Target, the Dam-replacing protein HTH domain-containing protein from Clostridia (possibly a single domain of it): MSWKNEVQKVINVLCPVGGVFSLDDIYQFGDHFKELYPNNYHINEKIRQMLQFLRDDGIIDFIENNGEYRRLK

Starting antibody Fv, with heavy (HC) and light (LC) chains each numbered sequentially: VH: EVQLVESGGGLVQPGGSLRLSCAASGFDLDDGDLDWVRQAPGKGLEWVADVDADDDSPIYNQRFKGRFTLSVDRSKNTLYLQMNSLRAEDTAVYYCARDDLHTTGLHYWGQGTLVTVSS VL: DIQMTQSPSSLSASVGDRVTITCKASQDVGYGLAWYQQKPGKAPKLLIYSATNLHTGVPSRFSGSGSGTDFTLTISSLQPEDFATYYCQQYYQVPPTFGQGTKVEIK

Predicted complex (target, then binder):
């Protein structure tokens, strides 16, 4: 299961398309990601990396607020 | 365009086995999850299983306790559902459906194939 | 498993009526909710995803609202082709689960 796809699946239940979600919203799924990737000790850093890839893919956009994003797809 | 065609349904005795097929066209199996959903006559919808688009990892509804097994033949763009130890309550129309990662709803559905488990 | 409970189980309404169907989840499912329409003898069709987003090609008289545990599908002006059974589905956690369905009959 790819990290990027697993982050996207979490975004898809956090808000509708066009909606806003925060970094803290995704961090609340930390235990979920730990179950998927038990050998990763840098879960939050990995989430931030995947958000950049999702932005590059046009799935989300960064809002110039502290850790806020818009779901584009 | 995108099509999902189920086949392999039929009449089978309790305890028997049946393999359902879902032939996909108009998209690659890598582009989204494929699901099996069933509907007993006159009843509602029940999710059975899906396969992950990335690595063919199956996920099952535990209600079926290992009686059902998914497999994928990428050369034929086909998802299979192997059903073993069939019971009368498995009588249903079995639909193949596609989950698009961008929507996460079941966007495309086949016409269904009927499985009847009866002595 | 997350139980999805629809209300009402059935209803009769006239063409032009506003119809409201509710769906309650046994625990918080965020926006991970879809609505489907199923006509007799046919496969279901997706109407609404992410609780509120109208699927492409679905008439604008359909709308979804809610988040968390309480969700509503609204048909603003019922049409003859809307005779069908409607299902909600959560996809927040495995296994995805459906409501029992709401049968809409046109008087």
């Amino acid at each position: 299961m790819s990290w990027k796809n697993e982050v996207q699946k979490v975004i898809n239940v956090l808000c509708p398309v066009g909606g806003v979600f925060s970094l803290d919203d995704i961090y609340q799924f930390g235990d979920h990601f730990k179950e998927l990737y038990p050998n990763n000790y840098h879960i939050n850093e990995k989430i931030r990396q995947m958000l950049q890839f999702l932005r590059d893919d046009g799935i989300i956009d960064f809002i110039e607020n502290n850790g806020e994003y818009r779901r584009l797809k | 365009e995108v099509q999902l065609v189920e086949s392999g349904g039929g009449l089978v005795q309790p305890g028997g086995s049946l393999r359902l097929s879902c032939a996909a066209s108009g998209f690659d199996l890598d582009d989204g999850d494929l699901d099996w959903v069933r509907q007993a006559p006159g009843k509602g919808l029940e999710w059975v299983a899906d396969v992950d688009a990335d690595d063919d990892s199956p996920i099952y509804n535990q209600r079926f306790k290992g009686r059902f097994t998914l497999s994928v033949d990428r050369s034929k763009n086909t998802l299979y559902l192997q059903m073993n130890s069939l019971r009368a309550e498995d009588t249903a129309v079995y639909y193949c459906a596609r989950d698009d990662l961008h929507t996460t709803g079941l966007h495309y559905w086949g016409q269904g194939t009927l499985v009847t488990v009866s002595s | 498993d997350i139980q999805m409970t629809q209300s009402p189980s059935s209803l009769s309404a006239s063409v032009g009526d506003r119809v409201t169907i509710t769906c309650k989840a046994s625990q918080d499912v965020g926006y991970g909710l879809a609505w489907y329409q199923q006509k007799p003898g046919k496969a279901p069709k997706l109407l609404i995803y992410s609780a509120t987003n109208l699927h492409t090609g679905v008439p604008s008289r359909f709308s979804g609202s809610g988040s968390g545990t309480d969700f509503t599908l609204t048909i603003s002006s019922l049409q003859p082709e809307d005779f069908a059974t409607y299902y909600c589905q959560q996809y927040y956690q495995v296994p995805p689960t459906f409501g029992q369905g709401t049968k809409v009959e046109i008087k």

Every structure and effect described here is a prediction, and none rests on a binding measurement.

## Candidate 1

Q: What does LC G30→L/S50→E do to the starting design, the first baseline?

A: The modelled interface deteriorates sharply, and the antibody cannot be placed reliably. In the baseline, LC G30 in CDR-L1 only grazes target V13, while LC S50 in CDR-L2 rests against target P16 and hydrogen-bonds to target R71. Glutamate could pair with arginine in principle, but may be too long for this spot.

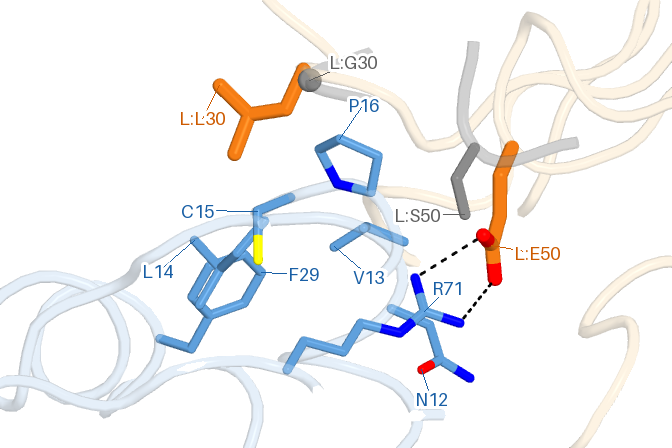
LC G30→L/S50→E near target V13, P16 and R71, with old side chains gray, new ones orange and target residues blue. In every panel, a dashed line is a polar contact in that particular model; the text follows the consensus of the predictions, so the two can differ.

## Candidate 2

Q: How does LC Y31→F/G32→D fare?

A: It is predicted to weaken binding greatly, with no dependable docking. LC Y31 makes a backbone-to-backbone hydrogen bond with target V13 and lies along target L14, C15 and P16. Phenylalanine keeps the ring, so the likelier problem is aspartate, which puts a charge where LC G32 skims the nonpolar target V13.

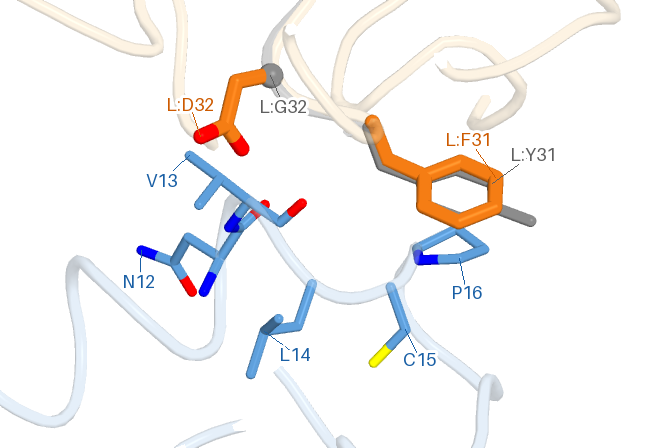
LC Y31→F/G32→D laid onto the baseline pose, beside target N12 to P16.

## Candidate 3

Q: What follows from HC D33→L/H102→R with LC Y91→R?

A: The modelled interface becomes far worse, and no trustworthy arrangement emerges. HC H102 in CDR-H3 hydrogen-bonds to target Q8 and, through a backbone bond, to target R71. LC Y91 in CDR-L3 covers target V13, and HC D33 in CDR-H1 brushes target K9. Removing an acid and adding two arginines may be unfavorable near those basic target residues.

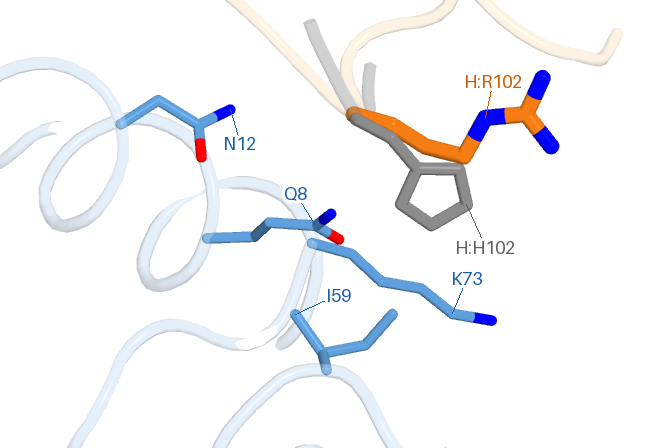
HC H102→R laid onto the baseline pose, with target Q8, N12, I59 and K73.

## Candidate 4

Q: What about HC D33→Y with LC G30→A/G32→E?

A: Predicted binding falls steeply, and the complex has no settled geometry. All three original residues touch the target only lightly, yet an acid again lands beside target V13 while one is removed near target K9. A light contact need not mean spare room.

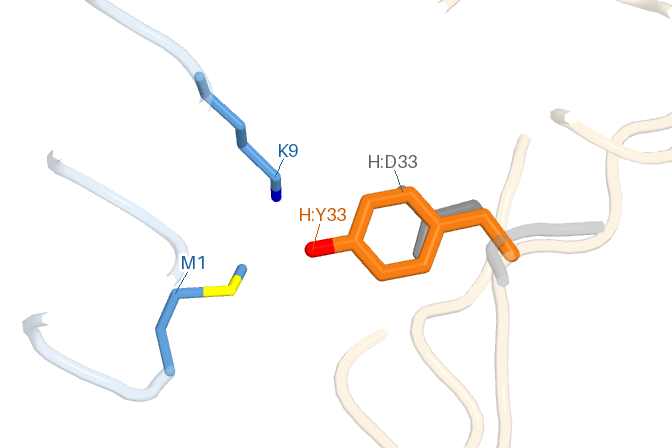
HC D33→Y laid onto the baseline pose, near target M1 and K9.

## Candidate 5

Q: What is the effect of HC H102→L with LC S50→G?

A: The modelled interface deteriorates, leaving the antibody's position uncertain. Leucine cannot reproduce the side-chain hydrogen bond from HC H102 to target Q8, and glycine lacks the hydroxyl that LC S50 offers target R71. Either loss could matter.

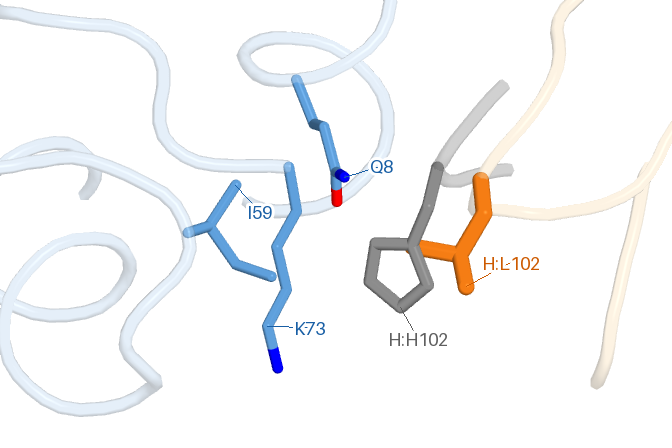
HC H102→L with target Q8, I59 and K73.

## Candidate 6

Q: How does LC G32→S/Y91→K compare with the baseline?

A: A large weakening of binding is predicted, without a credible docked structure. Both positions face target V13. Lysine trades an aromatic surface for a charge beside that valine, and even serine may crowd the space glycine leaves.

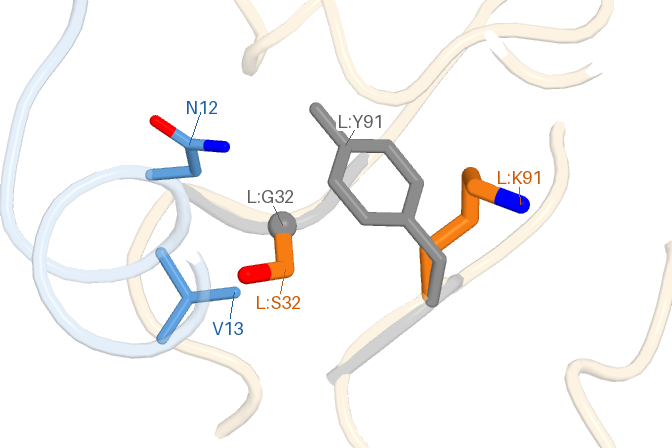
LC G32→S/Y91→K laid onto the baseline pose, by target N12 and V13.

## Candidate 7

Q: What happens with HC D52→Y and LC G30→A/Y91→F?

A: This candidate is predicted to weaken binding. In CDR-H2, HC Y52 gives up the aspartate's contact with target M1 to lie against and hydrogen-bond with target N5, and HC L101 gains a backbone bond to target Q8. However, LC F91 only grazes target V13, as does LC A30. Thinner coverage of that valine may outweigh the new bonds.

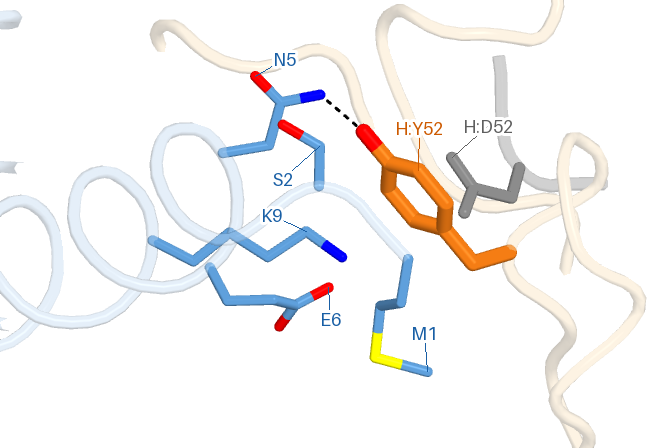
HC D52→Y among target M1, S2, N5, E6 and K9.

## Candidate 8

Q: What comes of HC L101→F with LC G30→L?

A: The modelled interface improves, and this becomes the baseline. HC F101 in CDR-H3 keeps the leucine's contacts with target N5 and K9 and its backbone bond to target N12, adding one to target Q8. LC L30 reaches target V13 and F29, a nonpolar patch that suits leucine. Neither mutation can be credited alone, but the tolerance of LC L30 casts suspicion on LC S50→E in candidate 1.

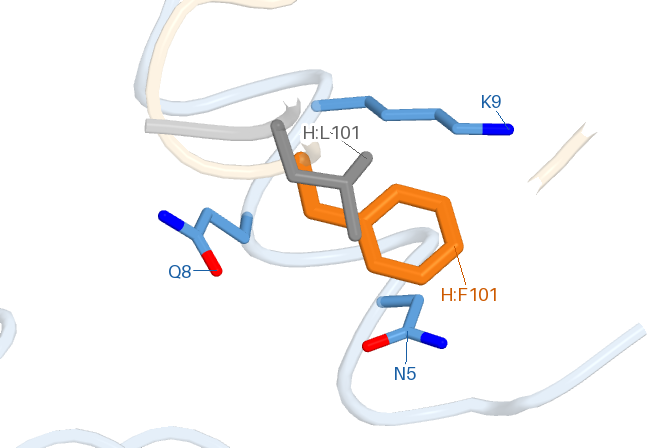
HC L101→F against target N5, Q8 and K9.

## Candidate 9

Q: Where does HC F101→M with LC Y31→S lead?

A: Binding is predicted to weaken. HC M101 retains only the backbone bond to target N12. LC S31 keeps its backbone bond to target V13 and touches target C15, but loses target L14 and P16. Although LC L30 picks up target L14, the two replacements probably cover too little surface.

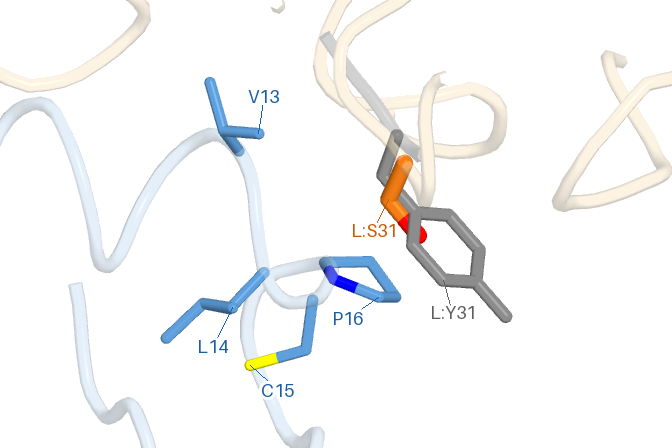
LC Y31→S beside target V13, L14, C15 and P16.

## Candidate 10

Q: What does HC H102→P with LC Y31→V/N53→S do?

A: The modelled interface gets worse. HC P102 nestles against target Q8 and I59 and forms a backbone bond to target N12, but loses the histidine's bonds to target Q8 and R71. LC V31 keeps its backbone bond and contacts target V13, L14 and C15. In CDR-L2, LC S53 still bonds to target V17, yet both new LC residues let go of target P16. HC D55 also loses its bond to target M1, and HC F101 shifts from target K9 and N12 toward Q8. These losses may together exceed the gains.

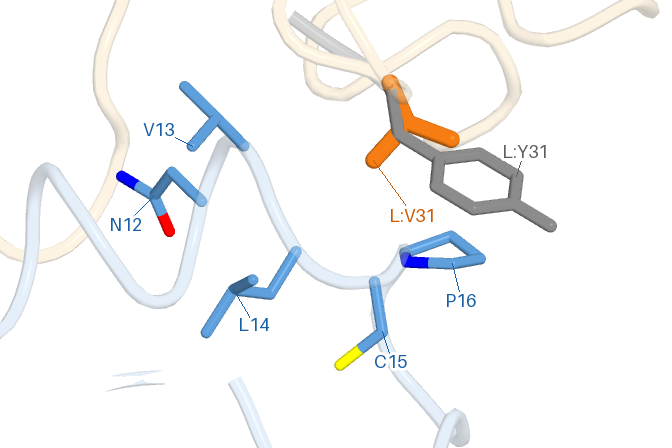
LC Y31→V beside target N12 to P16.

## Candidate 11

Q: How does LC G32→S/S50→T turn out?

A: Predicted binding drops heavily, and no reliable complex forms in the model. In the baseline, LC S50 touches target P16 and hydrogen-bonds to both target R71 and the backbone of target N12. Each mutation adds very little bulk, which suggests a tight fit at one or both sites.

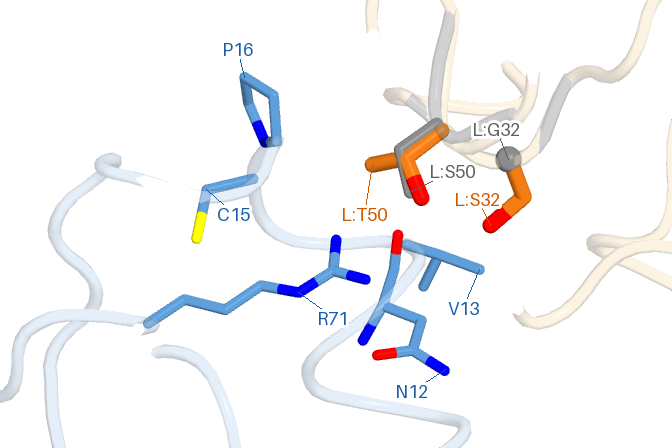
LC G32→S/S50→T laid onto the baseline pose, near target N12, V13, P16 and R71.

## Candidate 12

Q: What results from HC H102→P with LC Y31→V/Y91→I?

A: The candidate is predicted to strengthen binding and becomes the baseline. HC P102 fits against target Q8, I59 and K73, with backbone bonds to target Q8 and N12 replacing the histidine's bonds. HC F101 leaves target K9 and N12 for Q8 and I59, while HC T103 gains a backbone bond to target N12. LC V31 keeps its backbone bond and, like LC I91, presses on target V13. Proline may steady CDR-H3, and branched nonpolar side chains plausibly suit the valine. Candidate 10 shares the proline and valine, so the difference lies in adding LC I91, retaining LC N53, or both.

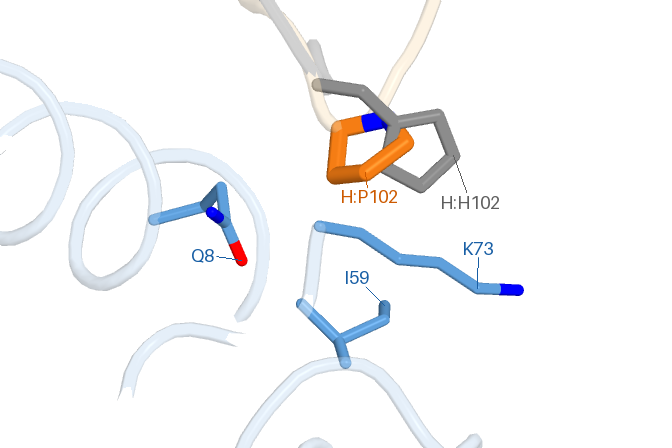
HC H102→P with target Q8, I59 and K73.

## Candidate 13

Q: What is the outcome of HC D33→F/F101→I with LC G32→Y?

A: The modelled interface deteriorates severely, with no convincing placement. In this baseline, HC D33 touches target M1 and forms a salt bridge with target K9, despite the nearby acidic target E6. Phenylalanine removes that bridge. Isoleucine may not span target K4, N5, Q8 and I59 as HC F101 does, and tyrosine may not fit beside target V13.

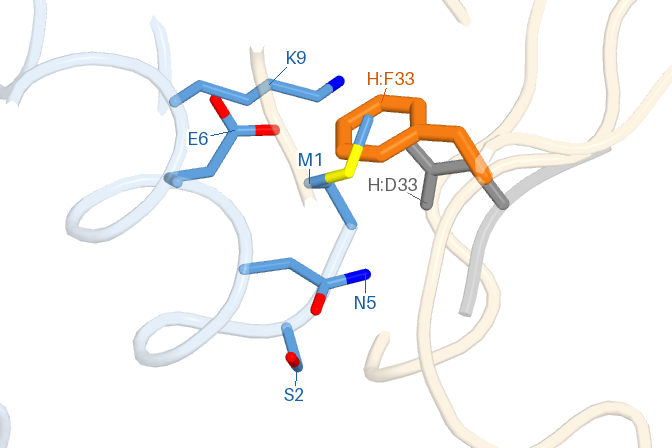
HC D33→F laid onto the baseline pose, near target M1, E6 and K9.

## Candidate 14

Q: And HC D33→Q/F101→E with LC V31→M?

A: Much weaker binding is predicted, and the docking is unresolved. Glutamine cannot keep the salt bridge to target K9, glutamate puts a charge where a ring meets target I59, and methionine replaces a compact fit against target V13 and C15 with a flexible chain. Any of these could contribute.

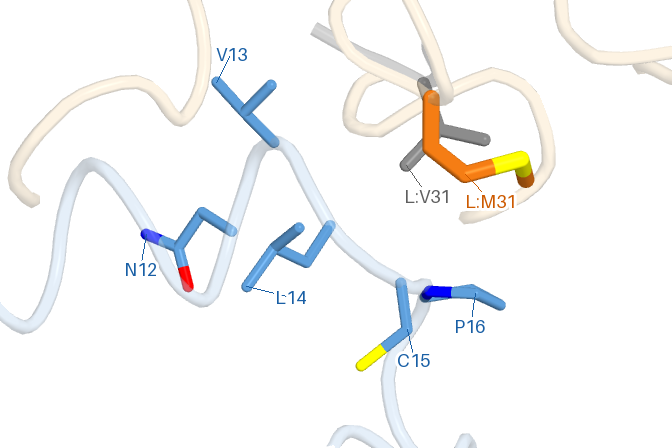
LC V31→M beside target N12 to P16.

## Candidate 15

Q: What does HC D52→T with LC Y49→F change?

A: The modelled interface holds about level, and the baseline stays. HC T52 still touches target M1 but loses the bond to the backbone of target S2. Framework residue LC F49 meets target V17 just as tyrosine does, so the hydroxyl seems dispensable. HC I59 gains a contact with target L36, perhaps offsetting the lost bond.

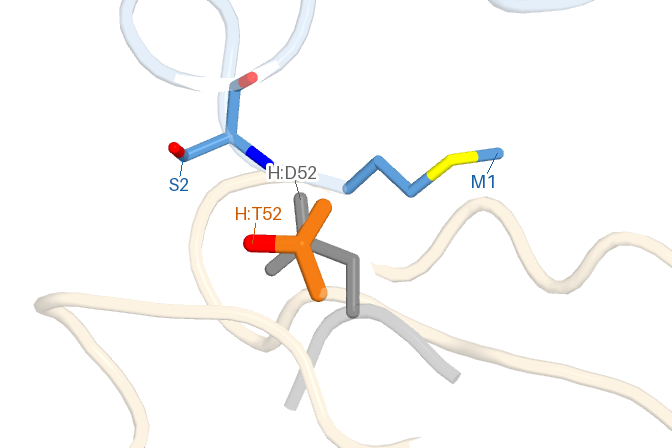
HC D52→T beside target M1 and S2.

## Candidate 16

Q: How does HC V51→G with LC S50→G/Y92→I perform?

A: It is predicted to weaken binding drastically, leaving no dependable pose. Glycine removes the LC S50 hydroxyl near target N12 and R71, and isoleucine replaces the CDR-L3 ring lying against target V13 and F29. HC V51 in CDR-H2 has no lasting target contact, so contacts cannot explain any part it plays.

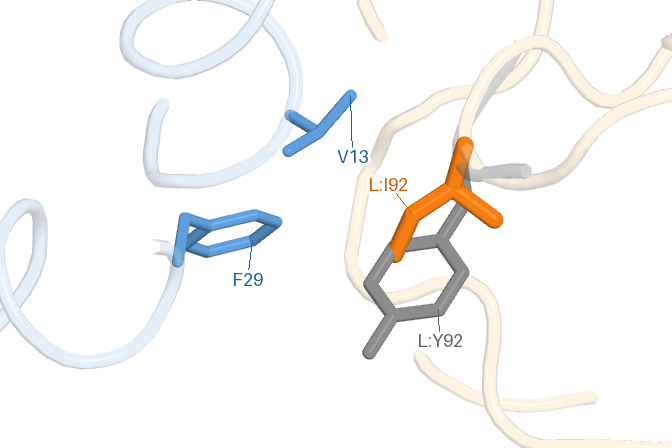
LC Y92→I laid onto the baseline pose, with target V13 and F29.

## What the predictions favor

The best design is candidate 12, carrying HC L101→F/H102→P and LC G30→L/Y31→V/Y91→I. Its predicted binding is far better than the starting design's, though the modelled interface is only moderately certain.

Final sequence: VH: EVQLVESGGGLVQPGGSLRLSCAASGFDLDDGDLDWVRQAPGKGLEWVADVDADDDSPIYNQRFKGRFTLSVDRSKNTLYLQMNSLRAEDTAVYYCARDDFPTTGLHYWGQGTLVTVSS VL: DIQMTQSPSSLSASVGDRVTITCKASQDVLVGLAWYQQKPGKAPKLLIYSATNLHTGVPSRFSGSGSGTDFTLTISSLQPEDFATYYCQQIYQVPPTFGQGTKVEIK

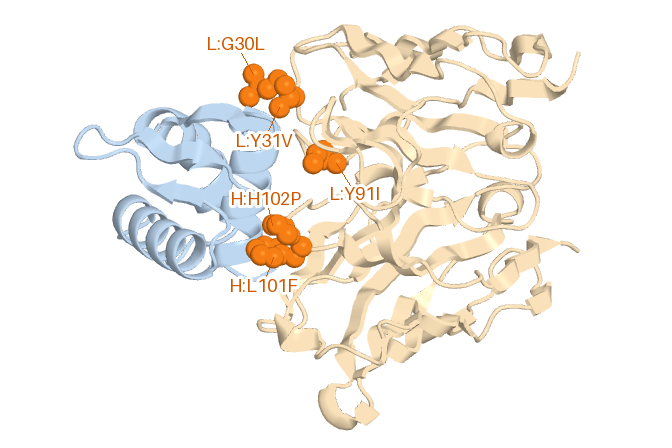
The final complex, with the target pale blue, the binder pale orange and side chains that differ from the start as orange spheres.

Mutations always come in groups here, so each preference is an inference. The predictions favor nonpolar coverage of target V13 and its surroundings by LC L30, V31, I91 and Y92, with a backbone bond from LC 31. Against target Q8, N12 and I59, they favor an aromatic ring at HC 101 and, in this combination, proline at HC 102, supported by hydrogen bonds from HC T103 and T104.

They also favor keeping HC D33 for target K9, the small hydroxyl-bearing LC S50 for target N12 and R71, and LC N53 for target P16 and V17. Threonine at HC 52 and phenylalanine at LC 49 appear tolerated together. Avoid charges beside target V13, any side chain at LC 32, and replacements of HC D33 or LC S50: every candidate with one of these changes loses its reliable placement in the model.